A binder for this site on ScpB, a subunit of the SMC-Scp complex from Actinomycetota, had to cover leucine, methionine and aromatic side chains while also accommodating charged residues and exposed backbone. Burying nonpolar surface is generally favorable, but burying a polar group without a partner carries a cost.

The target sequence was: MTDDRKVIEAILLLASEPVPASAIGEVLERPRAEVTGALQELADGYTAEERGFVLREVAGGWRLYTSPDCAPWLERFVSRGGAGRLTTAALEVLAIVAYRGPLARSEIAEIRGVDSDGVVKTLLQRELLKIGPADQGPPMLFSVSEEFLERMGLRSTADLPSLSDFMPDAESVEDMEAKLSPRG

The starting minibinder, 63 residues long, was: MKTYEELPELVKNGELSAREMRDEFNKLLDFLDENNADPESEEYRDKQPGARLLIQAMIARFN

Folding the sequences together gives this model.
């Protein structure tokens, strides 16, 4: 048989999301228990060898992560490049859907007062939004993705800070914008 | 530059413009997404509260 360890590493490198041991087992034609054992051995080895990455089981799958020890250097590396950045509009839509979703495109546009279709497409492509549960009929609804929740450290949107905890009145909002708008 | 220690107070005091909130959120996403950071690490967990506050501050503009 082909070296299972090598193939597992290639799959983990290829994947952009956690990979279930069962999915790897299907590819390798190996029992899930054997694959899980191999994954644990890889994880232990990476840690013992102090590699620049670690292997962890998260959300029912396995994923490579950068080693925390490398974070200061990685922050500098990322700062050199500009991966696709969210616009102000994208952050607005993301916040609206996080707090008030699931929402249709027309509802997002109504809350913002402008057409938002392009922004929604961008957020879907970035995997920060997802299309809602199986279609029960029009219109199509959007919610924040599991990837968004993981990035925010949330189990669900119910764990977001309450709006009542952060509710500047209309005068305070206008005052904040006045204080923050001029750039000298 | 803003630091993670300063960000919660700046957000709560309303001292960040929408543009600044966007820039800070993008910095957090750059770290979280492009570093493939370990979710168990202190560095990862230290950045998440600021990200949540930026989302909260952004939605408050649409009351």
């Amino acid at each position: 048989m082909t070296d299972d360890r090598k193939v597992i590493e290639a799959i983990l490198l290829l994947a952009s999301e956690p990979v279930p041991a069962s999915a790897i087992g299907e590819v390798l034609e190996r029992p899930r228990a054997e694959v899980t054992g191999a994954l644990q051995e890889l994880a232990d080895g990476y840690t013992a060898e102090e590699r620049g990455f670690v292997l962890r089981e998260v959300a029912g799958g396995w994923r490579l992560y950068t080693s925390p020890d490398c974070a200061p250097w990685l922050e500098r590396f990322v700062s050199r490049g500009g991966a696709g950045r969210l616009t102000t509009a994208a952050l607005e839509v993301l916040a609206i859907v996080a707090y008030r979703g699931p929402l249709a495109r027309s509802e997002i546009a109504e809350i913002r007062g402008v057409d938002s279709d392009g922004v929604v497409k961008t957020l879907l492509q970035r995997e920060l939004l997802k299309i809602g549960p199986a279609d029960q009929g029009p219109p199509m609804l959007f919610s924040v993705s599991e990837e968004f929740l993981e990035r925010m450290g949330l189990r669900s949107t119910a764990d977001l800070p309450s709006l009542s905890d952060f509710m500047p009145d209309a005068e305070s909002v206008e005052d904040m914008e006045a204080k923050l708008s001029p750039r000298g | 530059m803003k630091t993670y220690e300063e960000l919660p107070e700046l957000v709560k005091n309303g001292e960040l413009s929408a543009r600044e909130m966007r820039d800070e959120f993008n910095k957090l996403l750059d770290f979280l997404d492009e570093n493939n950071a370990d979710p168990e690490s202190e560095e990862y967990r230290d950045k998440q509260p600021g990200a949540r506050l930026l989302i909260q501050a952004m939605i408050a503009r649409f009351n």

All structures and binding effects described here were predicted by computation, not measured. Each design made one swap in the reference, the best design so far, which was initially the starting sequence.

The first swap was Ala18 to Gln in binder helix 2, where alanine grazed the target's Thr88. It made little difference to predicted binding. Glutamine brushed target Thr88 and Glu92, probably too lightly to matter, while binder Met58 lost contact with target Ala95.

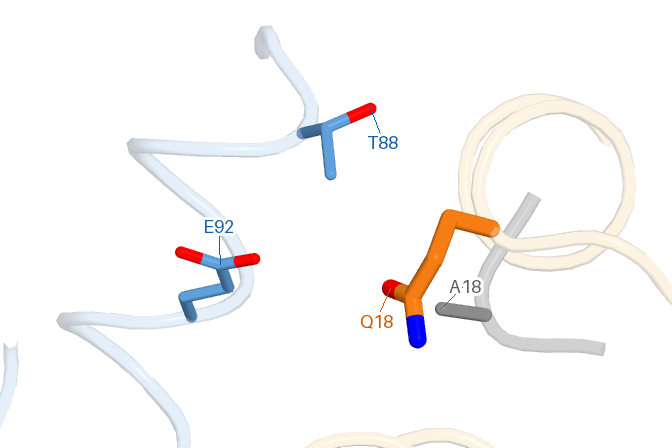
Ala18 to Gln, with the old side chain gray, the new one orange, and target Thr88 and Glu92 blue. The close-ups each come from a single predicted structure, whose polar contacts are dashed; the text follows the consensus of the predictions, so the two can differ.

Glu40 to Asp shortened a binder loop residue that rested against target Arg56. This left modelled affinity about unchanged. Aspartate made no lasting contact, and binder Ser41 parted from target Pro68, suggesting that neither contact contributed much.

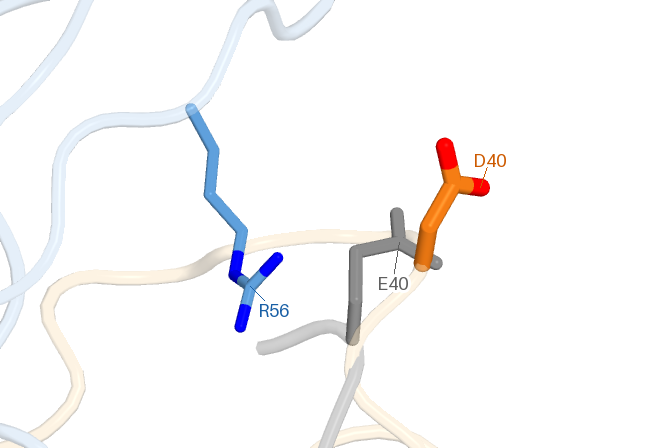
Glu40 to Asp, with target Arg56.

Gly14 to Ala added a methyl group in a binder loop that just reached target Leu180. The variant was predicted to bind worse and could not be placed reliably. Glycine allows backbone angles that alanine disfavors, which this loop may have needed.

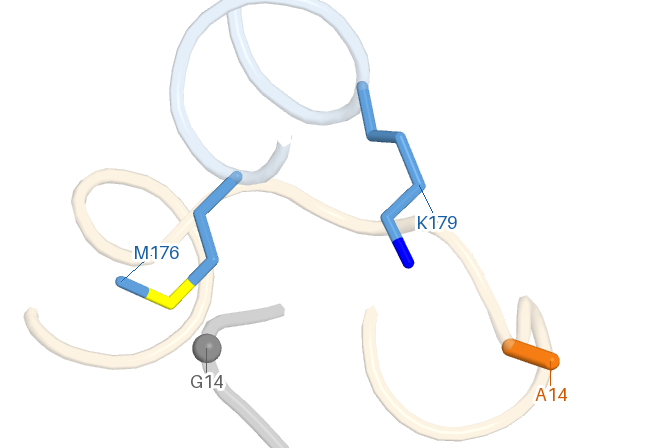
Gly14 to Ala, overlaid on the reference pose near target Met176 and Lys179.

Gln56 to Phe, in binder helix 3, replaced a residue that lay against target Tyr99, Pro161 and Phe166 and hydrogen-bonded to the backbone of Ser162. The computed change in binding was a decrease. No dependable arrangement emerged, and the contacts alone did not explain why a ring fared poorly among such nonpolar neighbors.

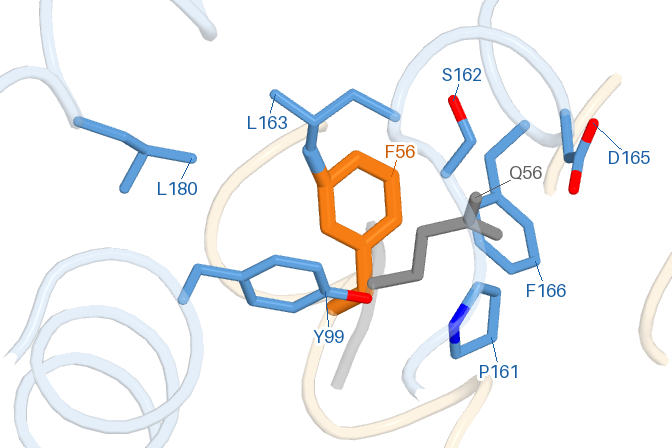
Gln56 to Phe, with target Tyr99, Pro161, Ser162 and Phe166.

Asn26 to Gln lengthened a side chain in binder helix 2 that touched target Arg85 and Leu86 and hydrogen-bonded to the latter's backbone. As a result, predicted affinity was lost. The binder's placement became uncertain, perhaps because the extra methylene carried the amide past its backbone partner.

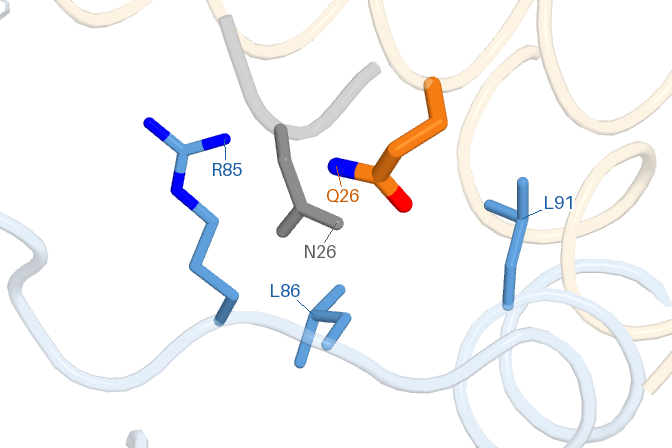
Asn26 to Gln, overlaid on the reference pose near target Arg85 and Leu86.

Gln48 to Ile altered binder helix 3 where glutamine met target Met152 and hydrogen-bonded to the backbone of Arg151. The swap hurt predicted binding and left the geometry in doubt. Isoleucine's branched hydrocarbon cannot make that bond, which plausibly accounted for the loss.

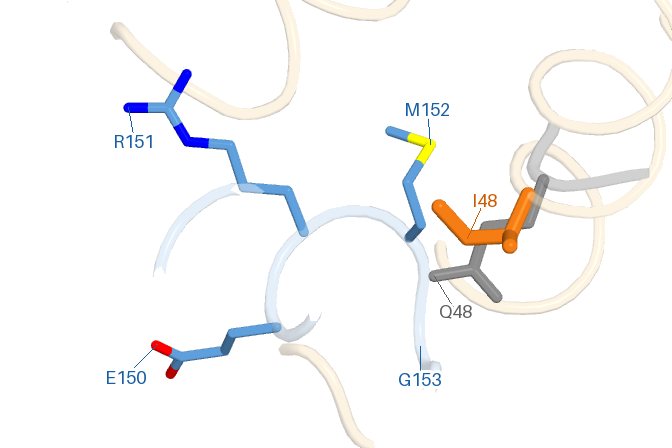
Gln48 to Ile, with target Arg151 and Met152.

Glu15 to Asp trimmed a binder loop residue that had no consistent partner on the target. It kept expected affinity roughly level. Aspartate found no partner either, which probably explained the indifference, although binder Glu43 picked up a contact with target Pro68.

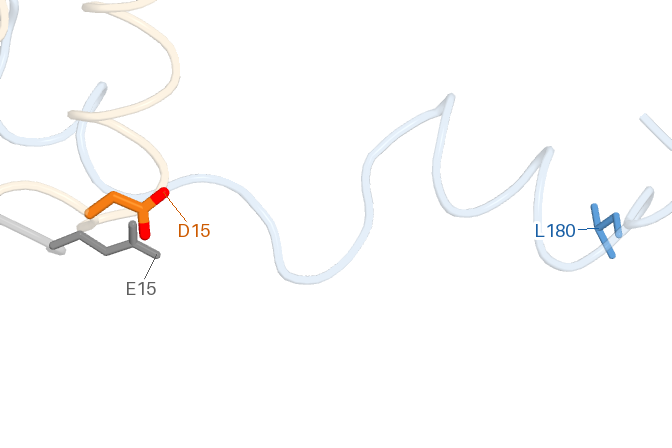
Glu15 to Asp, with target Leu180.

Ala37 to Val enlarged a residue in the loop between binder helices 2 and 3, where alanine skimmed target Tyr65 and Thr66. This variant was predicted to bind far better and became the reference.

Valine itself added only a light touch on target Leu74. Elsewhere, the backbone of binder Asn35 gained a hydrogen bond to target Arg63, and binder Glu43 and Lys47 settled against target Pro68 and Glu75, respectively. Valine branches close to the backbone and favors extended conformations, so it may have steadied the loop alongside the target's strand.

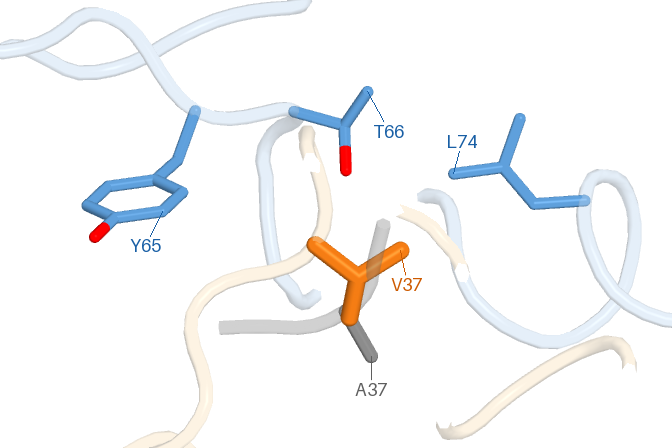
Ala37 to Val, with target Tyr65, Thr66 and Leu74.

With Val37 carried forward, Arg22 to Ala cut back a side chain in binder helix 2 that stretched across target Leu86, Thr87 and Thr88. The computed change in binding was essentially none. Alanine kept only the Thr88 contact, suggesting that arginine's long, flexible reach had added little.

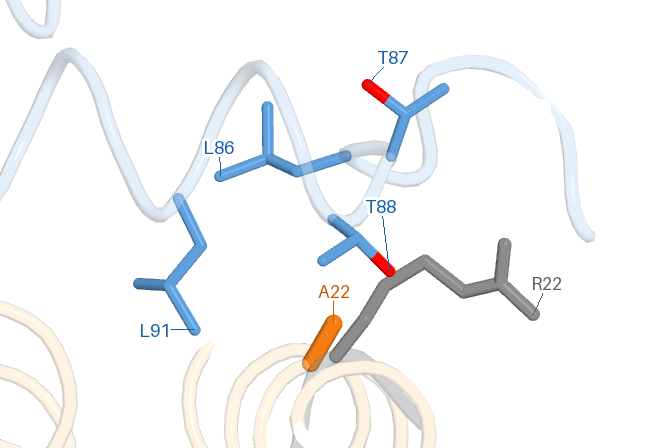
Arg22 to Ala, with target Leu86, Thr87 and Thr88.

Gln56 to Tyr revisited the binder glutamine that touched target Tyr99, Pro161 and Phe166 and bonded to the Ser162 backbone. Predicted affinity was neither clearly gained nor lost. Tyrosine kept the packing and reached target Leu163 but gave up the hydrogen bond, while binder Val11 and Arg52 lost touch with target Phe166 and Pro161, respectively. Gains and losses may have cancelled. Because phenylalanine had been tried without Val37, tyrosine's hydroxyl could not be credited for the difference between them.

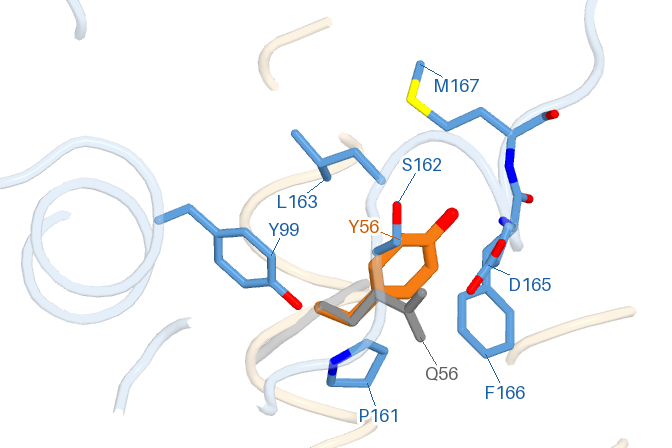
Gln56 to Tyr, with target Tyr99, Pro161, Leu163 and Phe166.

Lys47 to Asn replaced the residue in binder helix 3 that leaned on target Glu75 and formed a salt bridge with it. The swap hurt predicted binding badly, and no trustworthy complex emerged. Short, neutral asparagine presumably lacked both the reach and the charge to pair with that carboxylate.

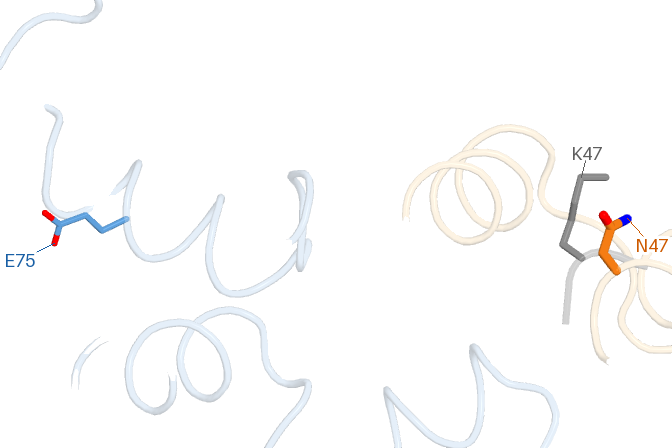
Lys47 to Asn, with target Glu75.

Asn26 to Leu put a hydrocarbon of similar size in place of the binder amide that touched target Arg85 and bonded to the Leu86 backbone. It lowered modelled affinity sharply, leaving the new contacts unresolved. Leucine probably left that backbone group without a hydrogen-bond partner.

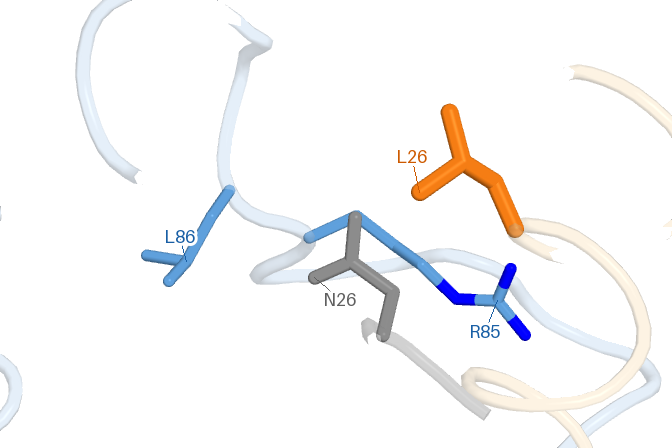
Asn26 to Leu, overlaid on the reference pose near target Arg85 and Leu86.

Asn26 to Asp introduced a negative charge at the same binder position, beside target Arg85 and Leu86. The variant was predicted to bind far worse, with no reliable placement despite the nearby arginine. Aspartate has asparagine's shape but lacks its hydrogen-bond donor. Together, the swaps here suggested that both the amide and its exact reach mattered.

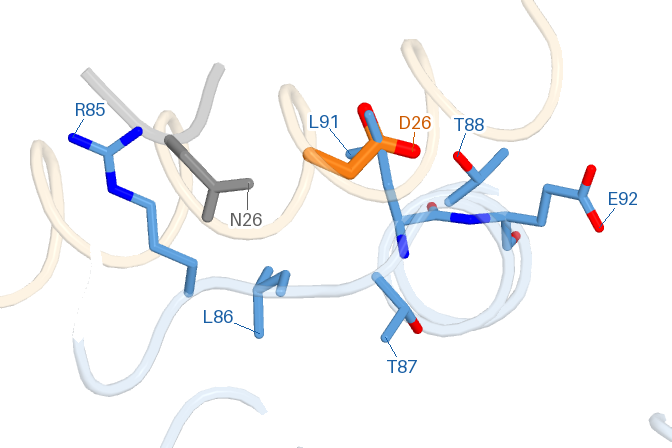
Asn26 to Asp, overlaid on the reference pose near target Arg85, Leu86 and Glu92.

Ala51 to Ser added a hydroxyl in binder helix 3, where alanine sat against target Met152. The computed change in binding was a large decrease. The model gave no clear fit, but burying a polar group against methionine would likely cost hydration with little in return, and serine also favors helices less than alanine does.

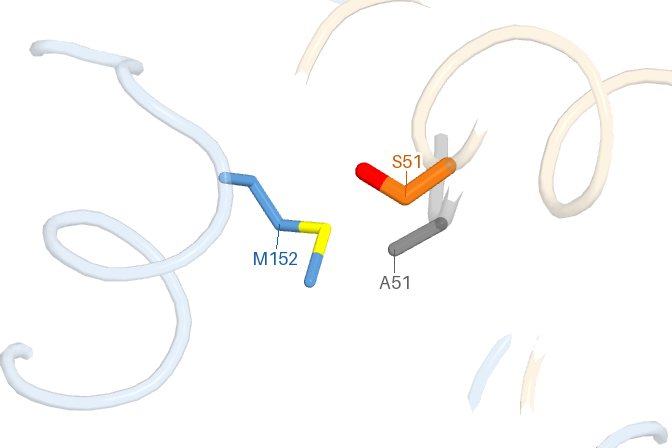
Ala51 to Ser, with target Met152.

Phe31 to Ala removed the ring in binder helix 2 that covered target Ala71 and Glu75. As a result, much of the predicted affinity was lost, and the binder's position became doubtful. A methyl group was probably too small to cover that face of the target helix.

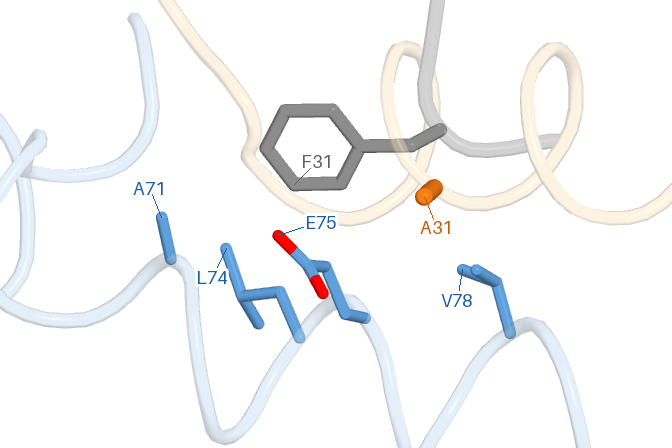
Phe31 to Ala, overlaid on the reference pose near target Ala71, Leu74 and Glu75.

Gln56 to His placed a polar ring where the binder's glutamine met target Tyr99, Pro161, Phe166 and the Ser162 backbone. It did not appreciably change predicted binding. Histidine preserved those contacts, including the hydrogen bond, and added target Leu163, while binder Arg52 lost target Pro161. It appeared to be an even trade.

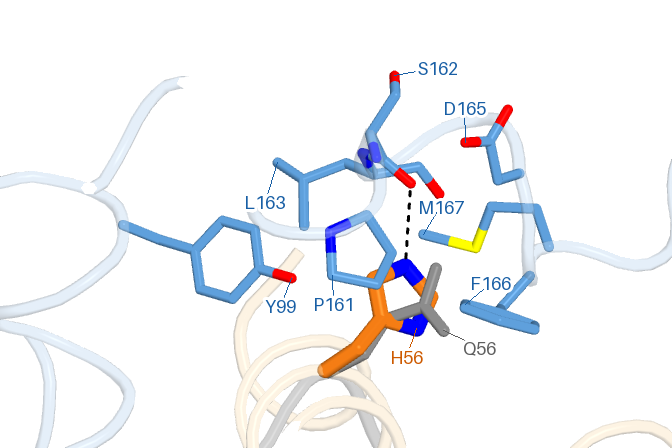
Gln56 to His, with target Tyr99, Pro161, Ser162, Leu163 and Phe166.

Pro8 to Phe changed a residue in binder helix 1 that had no persistent contact with the target. The swap raised predicted affinity, and this design became the reference. Phenylalanine made no stable contact either, although binder Met1 now touched target Glu75. The contacts did not readily explain the gain; replacing proline, which lacks a backbone NH, may have improved the helix.

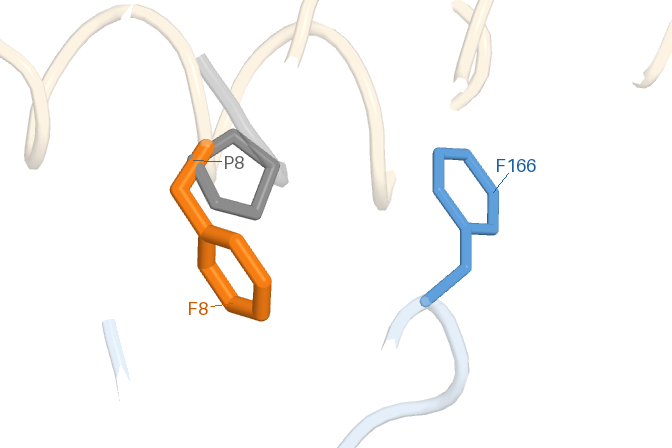
Pro8 to Phe, with target Phe166.

With Phe8 and Val37 in place, Asn63 to Gln lengthened the binder's C-terminal residue, which hydrogen-bonded to target Arg100. The variant was predicted to bind about the same, so the reference stood. Glutamine lay against target Leu163 instead, and binder Phe8 reached target Phe166, packing that perhaps offset the missing bond.

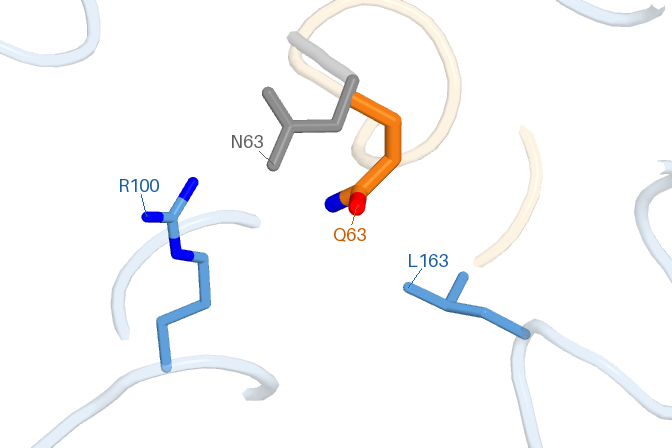
Asn63 to Gln, with target Arg100 and Leu163.

The best design overall carried Ala37 to Val and Pro8 to Phe. It was predicted to bind far better than the start, with a confidently modelled interface.

Its sequence was: MKTYEELFELVKNGELSAREMRDEFNKLLDFLDENNVDPESEEYRDKQPGARLLIQAMIARFN

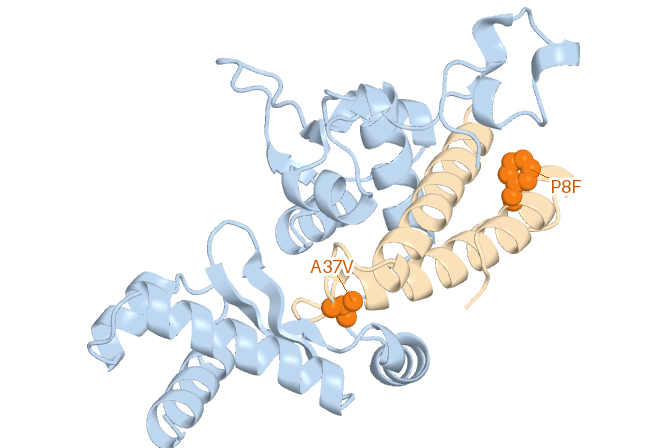
The final complex, with the target pale blue, the binder pale orange, and binder Phe8 and Val37 as orange spheres.

The predictions favored a binder that combined nonpolar coverage with precisely placed polar groups. Binder Phe25, Ile55, Met58, Ile59 and Phe62 covered the target helix bearing Leu91, Ala95 and Tyr99, although no swap tested them. The tested binder positions called for a large ring at 31, a small nonpolar side chain at 51 against target Met152, and a long, positive one at 47 opposite target Glu75. Exposed target backbone was best served by binder amides, Asn26 facing Leu86 and Gln48 facing Arg151.

The predicted gains came at binder positions with little direct contact, where valine was preferred at 37 and phenylalanine at 8, possibly through effects on the binder's shape. Positions 15, 18, 22, 40 and 63 tolerated the swaps tried, and 56 accepted tyrosine or histidine, though phenylalanine fared worse in the starting design. The predictions argued against replacing the binder's loop glycine at 14, changing the length or chemistry of Asn26, shrinking Phe31, trading Lys47 for a short neutral residue, removing the amide of Gln48, or adding a hydroxyl at Ala51.